A surface built from small side chains poses an awkward problem for a binder: alanine, valine and threonine offer little to grip, and the polar groups among them need new partners once water is pushed aside. This mostly helical site on an Smr domain-containing protein from Caenorhabditis remanei is such a surface. Every structure and outcome here is a model's prediction, and none comes from an experiment.

Target: MNFEQHQSIGIMWWLERSEVVHNSTFYAVKTALMTQVNRLHKKRKETKVKKEKKKIVDEINNKIIEFHDTYCLQNEYDLHGMTEKGALKYVEKRVNEVGHNFDLFIVTGRGKHSANGCSAIKNGLMRKFKSRVQINPRNPGELMLEKREK

Starting minibinder, 92 residues: GSEEARAQLAEYRDLLKDPEKARKFFSEVLDMEVTDEEYDVLSSALADALKQMKATDDGSFVLAGITLPADDLHEFVAGYVKDIYDAFKASQ

Co-folded model of the target and the binder:
Amino acid sequence: MNFEQHQSIGIMWWLERSEVVHNSTFYAVKTALMTQVNRLHKKRKETKVKKEKKKIVDEINNKIIEFHDTYCLQNEYDLHGMTEKGALKYVEKRVNEVGHNFDLFIVTGRGKHSANGCSAIKNGLMRKFKSRVQINPRNPGELMLEKREK
Amino acid sequence: GSEEARAQLAEYRDLLKDPEKARKFFSEVLDMEVTDEEYDVLSSALADALKQMKATDDGSFVLAGITLPADDLHEFVAGYVKDIYDAFKASQ
Repeated sequence: MNFEQHQSIGIMWWLERSEVVHNSTFYAVKTALMTQVNRLHKKRKETKVKKEKKKIVDEINNKIIEFHDTYCLQNEYDLHGMTEKGALKYVEKRVNEVGHNFDLFIVTGRGKHSANGCSAIKNGLMRKFKSRVQINPRNPGELMLEKREK
Repeated sequence: GSEEARAQLAEYRDLLKDPEKARKFFSEVLDMEVTDEEYDVLSSALADALKQMKATDDGSFVLAGITLPADDLHEFVAGYVKDIYDAFKASQ
């Protein structure tokens, strides 16, 4: 099934979505990265100087973006660990770059710790993209942003 | 240092050589009993990740260019077991 057929039918995309198979090396790299990110979030919470906190926030978001740009497909995004502002900015950029060609599949996370910003990311995406957003009923931490022409 | 990091890494590698201990470890991390098929997937994946991991001279660990301090090895191993389990279940 190709993306054009999936989008034009307008049916339950989460039932027809092909599973992307990643090897164990992908998950090892991702887990190692997220271990670093978790340490940075702990450091961020302990940091009181605004300028230094911003540096930590930028480092967190840049590491996750770099991982995505290196290892992930253009239409699949896992935003776990990003701050709300960083995640929304990244998604907006990707929507402008490829959102005319593909539906974008986005994992924002489930269980909520406000420090990770996962529920804030989901809510921010829903506010910004509104009817363009569809939620996977079997995994409410997974969203789709519908392809839009022009 | 370096000797301590290598000993920690060896300890996990040795854990995987004992199926009873490894299965108990996976069950504790996942808070459930694992099937024989799940055990095979988890042990194979973890062994491969530990084989690729290297201890540095300053006592850190490196995997594919990502550096983890010594204090983070357990968090990585536990997180990796969970991530592989989730990926395996999603594939069924």

The binder starts by laying its strands 2 and 3 and its helices 3 and 4 against the target, from target Ser24 to Arg39. Mutations are always in the binder. Each design is built from and compared with the reference, the best design so far.

What does E75D/F76L do in helix 4?

Prediction: Affinity decreases sharply, and the model cannot place the binder reliably. In the reference, binder Glu75 lies against target Thr35 and hydrogen-bonds to target Asn38, while binder Phe76 covers target Thr31 and Ala32. Both replacements keep the general chemistry but are smaller, so lost reach is a plausible cause, though the blame cannot be divided.

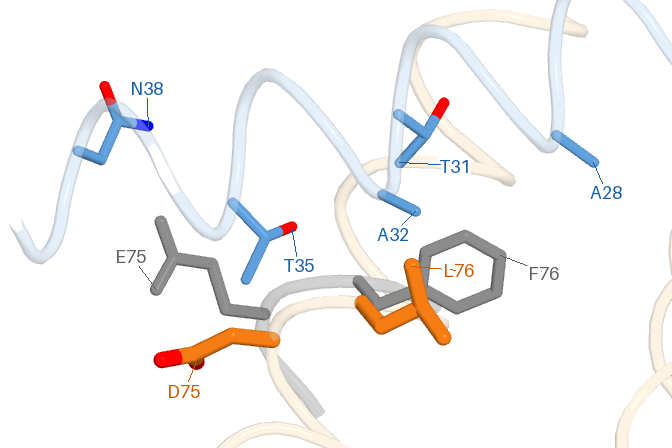
E75D/F76L near target Thr31, Ala32, Thr35 and Asn38, with old side chains in gray, new ones in orange and target residues in blue. In every panel, a dashed line is a polar contact in that particular model; only those that persist from model to model count as bonds in the text.

How does D83N, also in helix 4, fare?

Prediction: Affinity increases, and this design becomes the reference. Binder Asn83 hydrogen-bonds to target Thr31 just as the aspartate did, and binder Ile84 gains contact with target Ser24. A neutral amide may suit this spot because it keeps the bond without the cost of partly burying a charge.

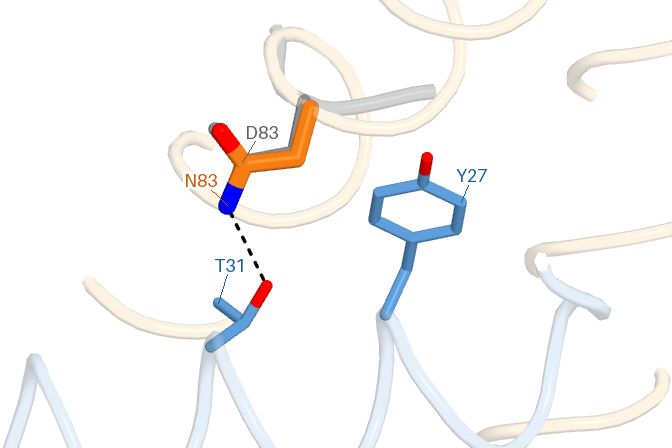
D83N beside target Tyr27 and Thr31.

What happens with Y80N/I84Q, on successive turns of that helix?

Prediction: The pair strengthens binding and is carried forward. Binder Tyr80 covered target Tyr27, Ala28 and Thr31 and hydrogen-bonded to the backbone of target Ser24, whereas Asn80 only grazes the surface. Binder Gln84 takes over that backbone bond, giving up the isoleucine's contact with target Tyr27. Elsewhere, binder Gln52 bonds to target Thr25, and binder Ala64 replaces Ile66 against target Val29. Removing the bulky ring may let the binder settle differently, but neither mutation can be credited alone.

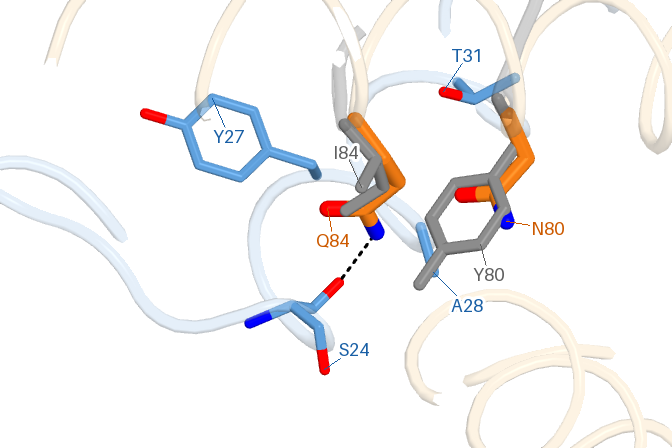
Y80N/I84Q with target Ser24, Tyr27, Ala28 and Thr31.

And D72A/F76P?

Prediction: Affinity falls steeply, with no dependable binding arrangement. Alanine cannot make the salt bridge from binder Asp72 to target Arg39. Proline removes the ring that covered target Ala28, Thr31 and Ala32, and probably distorts helix 4 as well.

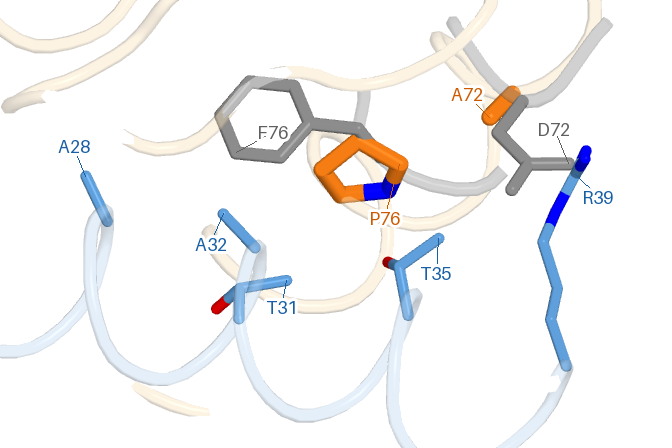
D72A/F76P near target Ala28, Thr31, Ala32, Thr35 and Arg39.

What about F76K on its own?

Prediction: This one mutation greatly weakens binding, and the model again finds no convincing placement. Binder Phe76 rests on the largely nonpolar patch of target Ala28, Thr31 and Ala32. Lysine would trade a flat ring for a flexible chain and put a charge where no acidic partner is waiting.

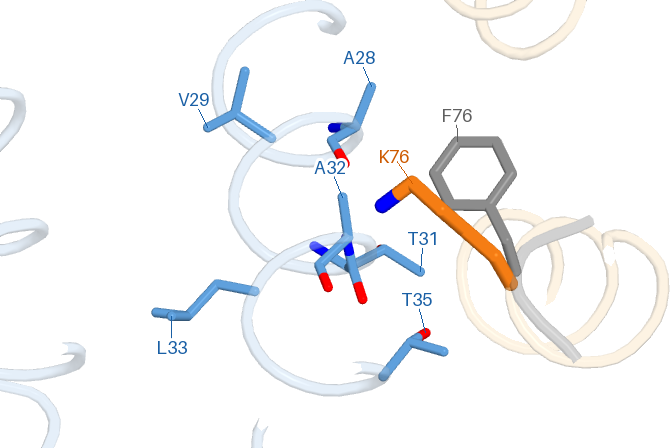
F76K laid onto the reference pose, among target residues including Ala28, Thr31, Ala32 and Thr35.

How does helix 3 respond to K51R/Q52M?

Prediction: Affinity is essentially unchanged, so the reference stays. Binder position 51 makes no lasting target contact as lysine or arginine. Binder Met52 replaces the glutamine's hydrogen bond to target Thr25 with packing against the same residue, suggesting that this bond is dispensable.

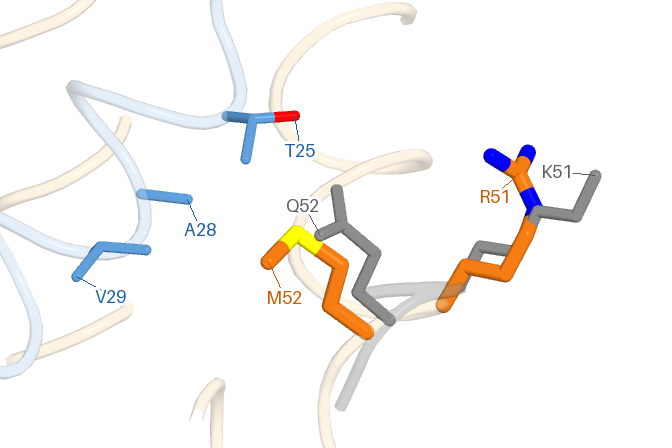
K51R/Q52M near target Thr25, Ala28 and Val29.

What comes of L68I/P69A, where strand 3 meets a loop?

Prediction: Affinity increases, making this the new reference. Binder Ile68 keeps the leucine's contact with target Ala32 but lets go of target Thr35, and binder Ala69 meets target Arg39 as the proline did. Binder Leu63 now reaches target Ala32, and binder Gln84 adds a hydrogen bond to target Ser24. Isoleucine favors strands and alanine frees the backbone, so either might improve the seating.

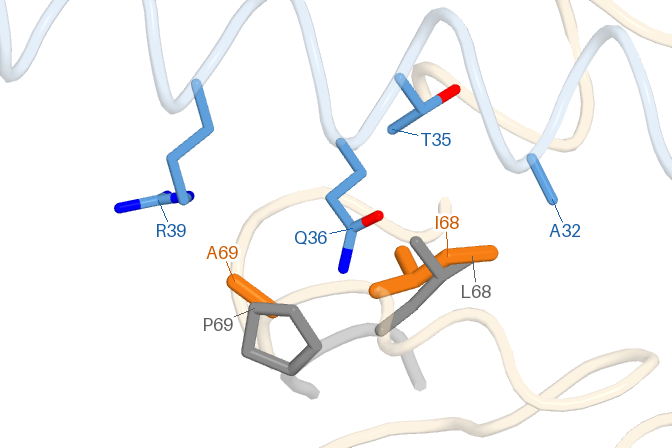
L68I/P69A with target Ala32, Thr35, Gln36 and Arg39.

Where does A69Q/N80I lead?

Prediction: Affinity decreases. Binder Gln69 still touches target Arg39, and binder Ile80 packs against target Ala28 and Thr31, which the asparagine only brushed. However, binder Leu63 loses target Ala32, binder Ala64 loses target Val29, and binder Gln84 gives up its added bond to target Ser24. Filling one gap may have nudged the rest of the interface out of place.

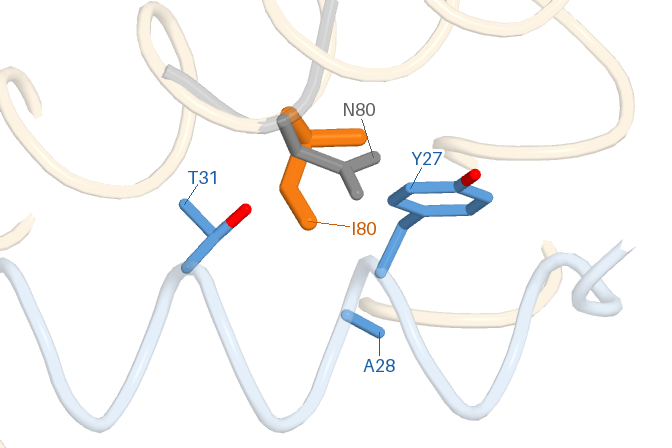
N80I, from A69Q/N80I, beside target Tyr27, Ala28 and Thr31.

What is the effect of I68E in strand 3?

Prediction: Binding weakens drastically, leaving no trustworthy model of the complex. Binder Ile68 sits against the methyl group of target Ala32, as leucine did before it. A carboxylate there would probably have to shed water with little in return.

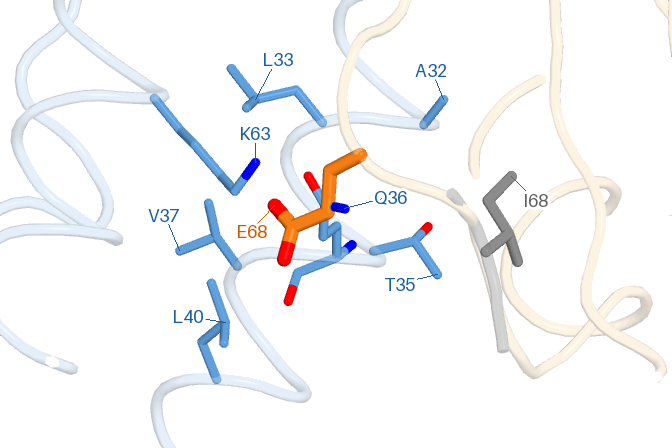
I68E laid onto the reference pose, near target Ala32, Leu33, Thr35 and Gln36.

How does D72E/F76S compare?

Prediction: There is a large decrease in affinity. Binder Glu72 preserves the salt bridge to target Arg39, but binder Ser76 scarcely reaches target Thr31 and Ala32. The backbone hydrogen bond of binder Thr67 moves from target Gln36 to Arg39, and binder Glu75 loses its bond to target Asn38. Given F76K, the missing ring is the likelier cause, although the longer acid may contribute.

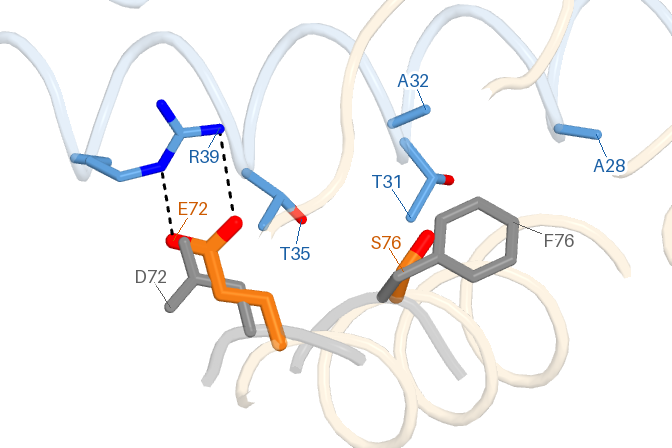
D72E/F76S with target Ala28, Thr31, Ala32, Thr35 and Arg39.

What does A45P/I66T do, in helix 3 and strand 3?

Prediction: The pair weakens binding considerably. Binder Thr66 keeps target Ala32 and Gln36 but loses target Leu33, a hydrophobic partner of the isoleucine. Binder Pro45 comes closer to target Ser24 than alanine did, yet binder Gln84 loses its bond to that residue's backbone. Poorer nonpolar packing and a proline-strained helix are both possible explanations.

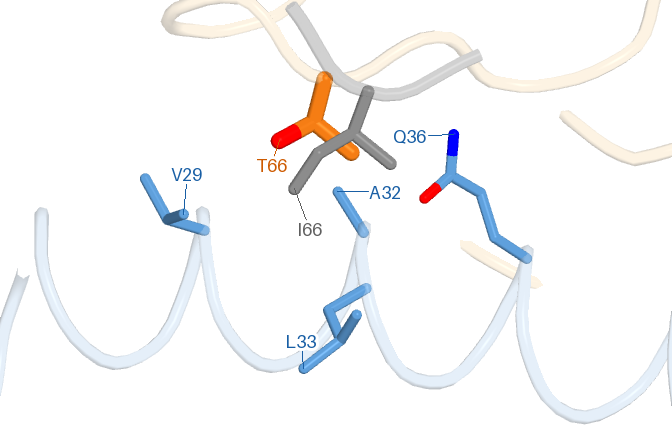
I66T, from A45P/I66T, beside target Val29, Ala32, Leu33 and Gln36.

What about D72N/Q84R, toward opposite ends of helix 4?

Prediction: Affinity drops a long way. Binder Asn72 reduces the salt bridge with target Arg39 to a hydrogen bond, although binder Asp71 steps in to pair with the arginine. Binder Arg84 lies against target Tyr27, abandoning the glutamine's bonds to target Ser24, and binder Ser91 leaves target Val21. Polar anchors are disturbed at both ends of the site, and either could account for the loss.

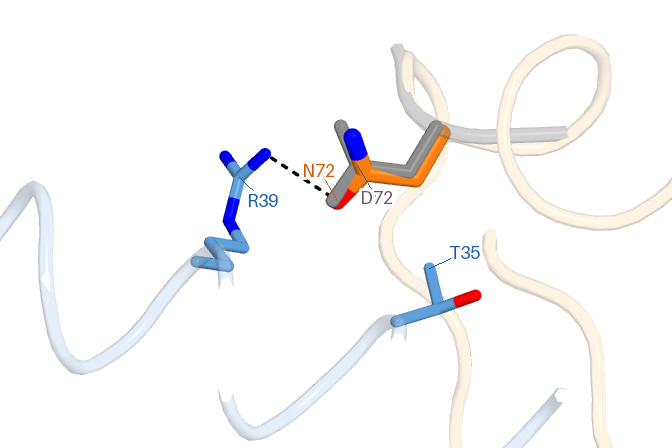
D72N, from D72N/Q84R, with target Thr35 and Arg39.

And L63M/D72K, in strand 2 and helix 4?

Prediction: Binding weakens. Binder Met63 retains the leucine's contact with target Ala28 but not with Ala32. Binder Lys72 loses the salt bridge to target Arg39 and hardly meets target Thr35. Even this charge reversal costs less than D72N/Q84R, hinting that Q84R mattered in that design.

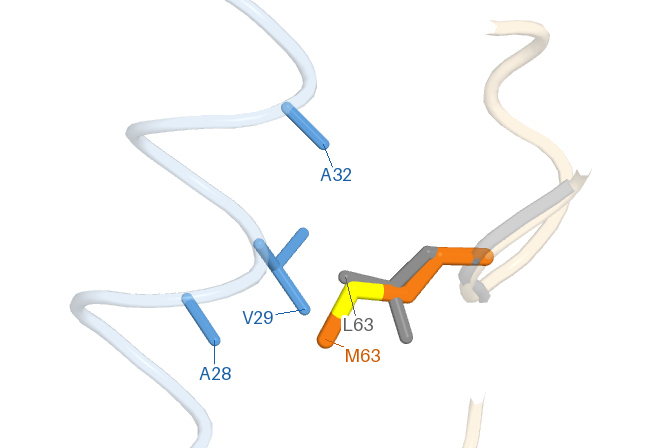
L63M, from L63M/D72K, near target Ala28, Val29 and Ala32.

What follows from A22L/A87D, in helices 2 and 4?

Prediction: Affinity decreases. Binder position 22 has no persistent target contact in either form. Binder Asp87 keeps the alanine's packing against target Tyr27 and adds a hydrogen bond to it, but binder Gln84 loses one to target Ser24. The new bond may not repay the cost of holding a charge beside an aromatic ring, though an indirect effect of A22L is possible.

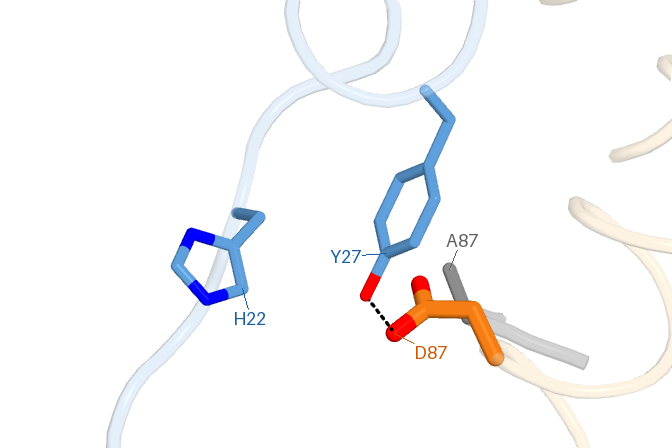
A87D, from A22L/A87D, beside target His22 and Tyr27.

How does F76M/N83L fare?

Prediction: The combination weakens binding. Binder Met76 still covers target Thr31 and Ala32 and also reaches Thr35. Binder Leu83 exchanges the hydrogen bond to target Thr31 for packing against target Tyr27 and Lys30. The loss is milder than with lysine or serine at binder position 76, suggesting that a nonpolar chain can partly stand in for the ring.

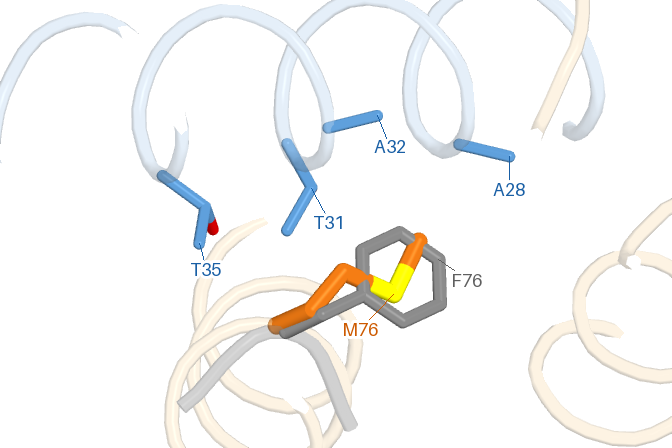
F76M, from F76M/N83L, with target Ala28, Thr31, Ala32 and Thr35.

What happens with F76L/S91L?

Prediction: Affinity goes down. Binder Leu76 touches target Thr31 and Ala32 as phenylalanine did, perhaps less snugly, while binder Leu91 mostly loses the serine's contact with target Val21. Leucine at 76 is compatible with a defined complex here, so the steeper loss with E75D/F76L may owe something to E75D or to that earlier reference.

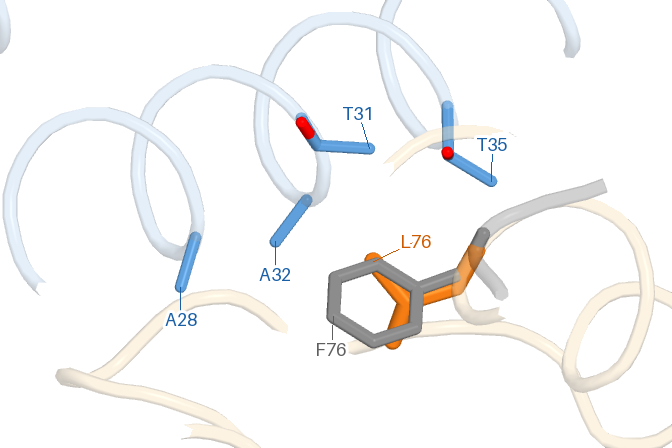
F76L, from F76L/S91L, with target Ala28, Thr31, Ala32 and Thr35.

What does A45S do in helix 3?

Prediction: Affinity holds about level, and the reference is retained. Binder Ala45 and Ser45 both just skim target Ser24, so the added hydroxyl seems to find little to do.

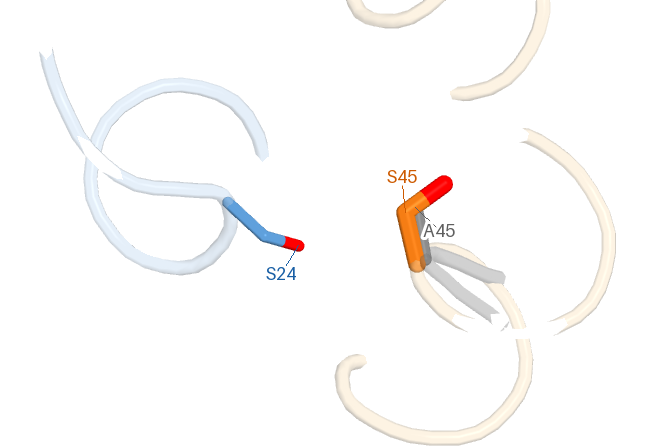
A45S beside target Ser24.

The best design overall is therefore the one carrying L68I/P69A/Y80N/D83N/I84Q. Its predicted affinity is far higher than that of the starting binder, and its interface is modelled with confidence.

Final design: GSEEARAQLAEYRDLLKDPEKARKFFSEVLDMEVTDEEYDVLSSALADALKQMKATDDGSFVLAGITIAADDLHEFVAGNVKNQYDAFKASQ

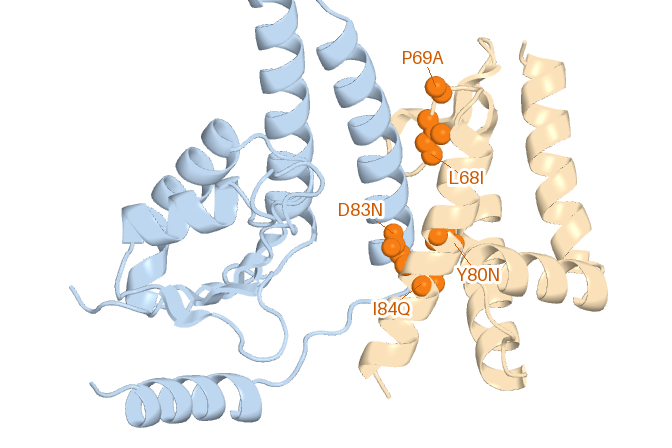
The final complex, with the target in pale blue, the binder in pale orange and side chains that differ from the start as orange spheres.

The predictions favor a nonpolar center over target Ala28, Val29, Ala32 and Leu33, supplied by binder Leu63, Ala64, Ile66, Ile68 and Phe76. The clearest evidence is at binder positions 68 and 76, where introducing a charge is enough for a large predicted loss. Every design that replaces Phe76 does worse, even with leucine or methionine, though those come with second mutations.

Around that center, the predictions favor polar groups of the right reach. At one end, binder Asp72 pairs with target Arg39, binder Glu75 bonds to target Asn38, and the backbone of binder Thr67 bonds to target Gln36. Toward the other, they favor neutral amides: binder Asn83 for target Thr31 and binder Gln84 for target Ser24. Small side chains at binder positions 69, 80, 87 and 91 complete the best design, although most of these preferences rest on paired mutations.

The things to avoid, by these predictions, are charged or small polar residues in the center, prolines in the contacting helices, and added bulk or charge at the rim that gains a local contact while disturbing the fit elsewhere.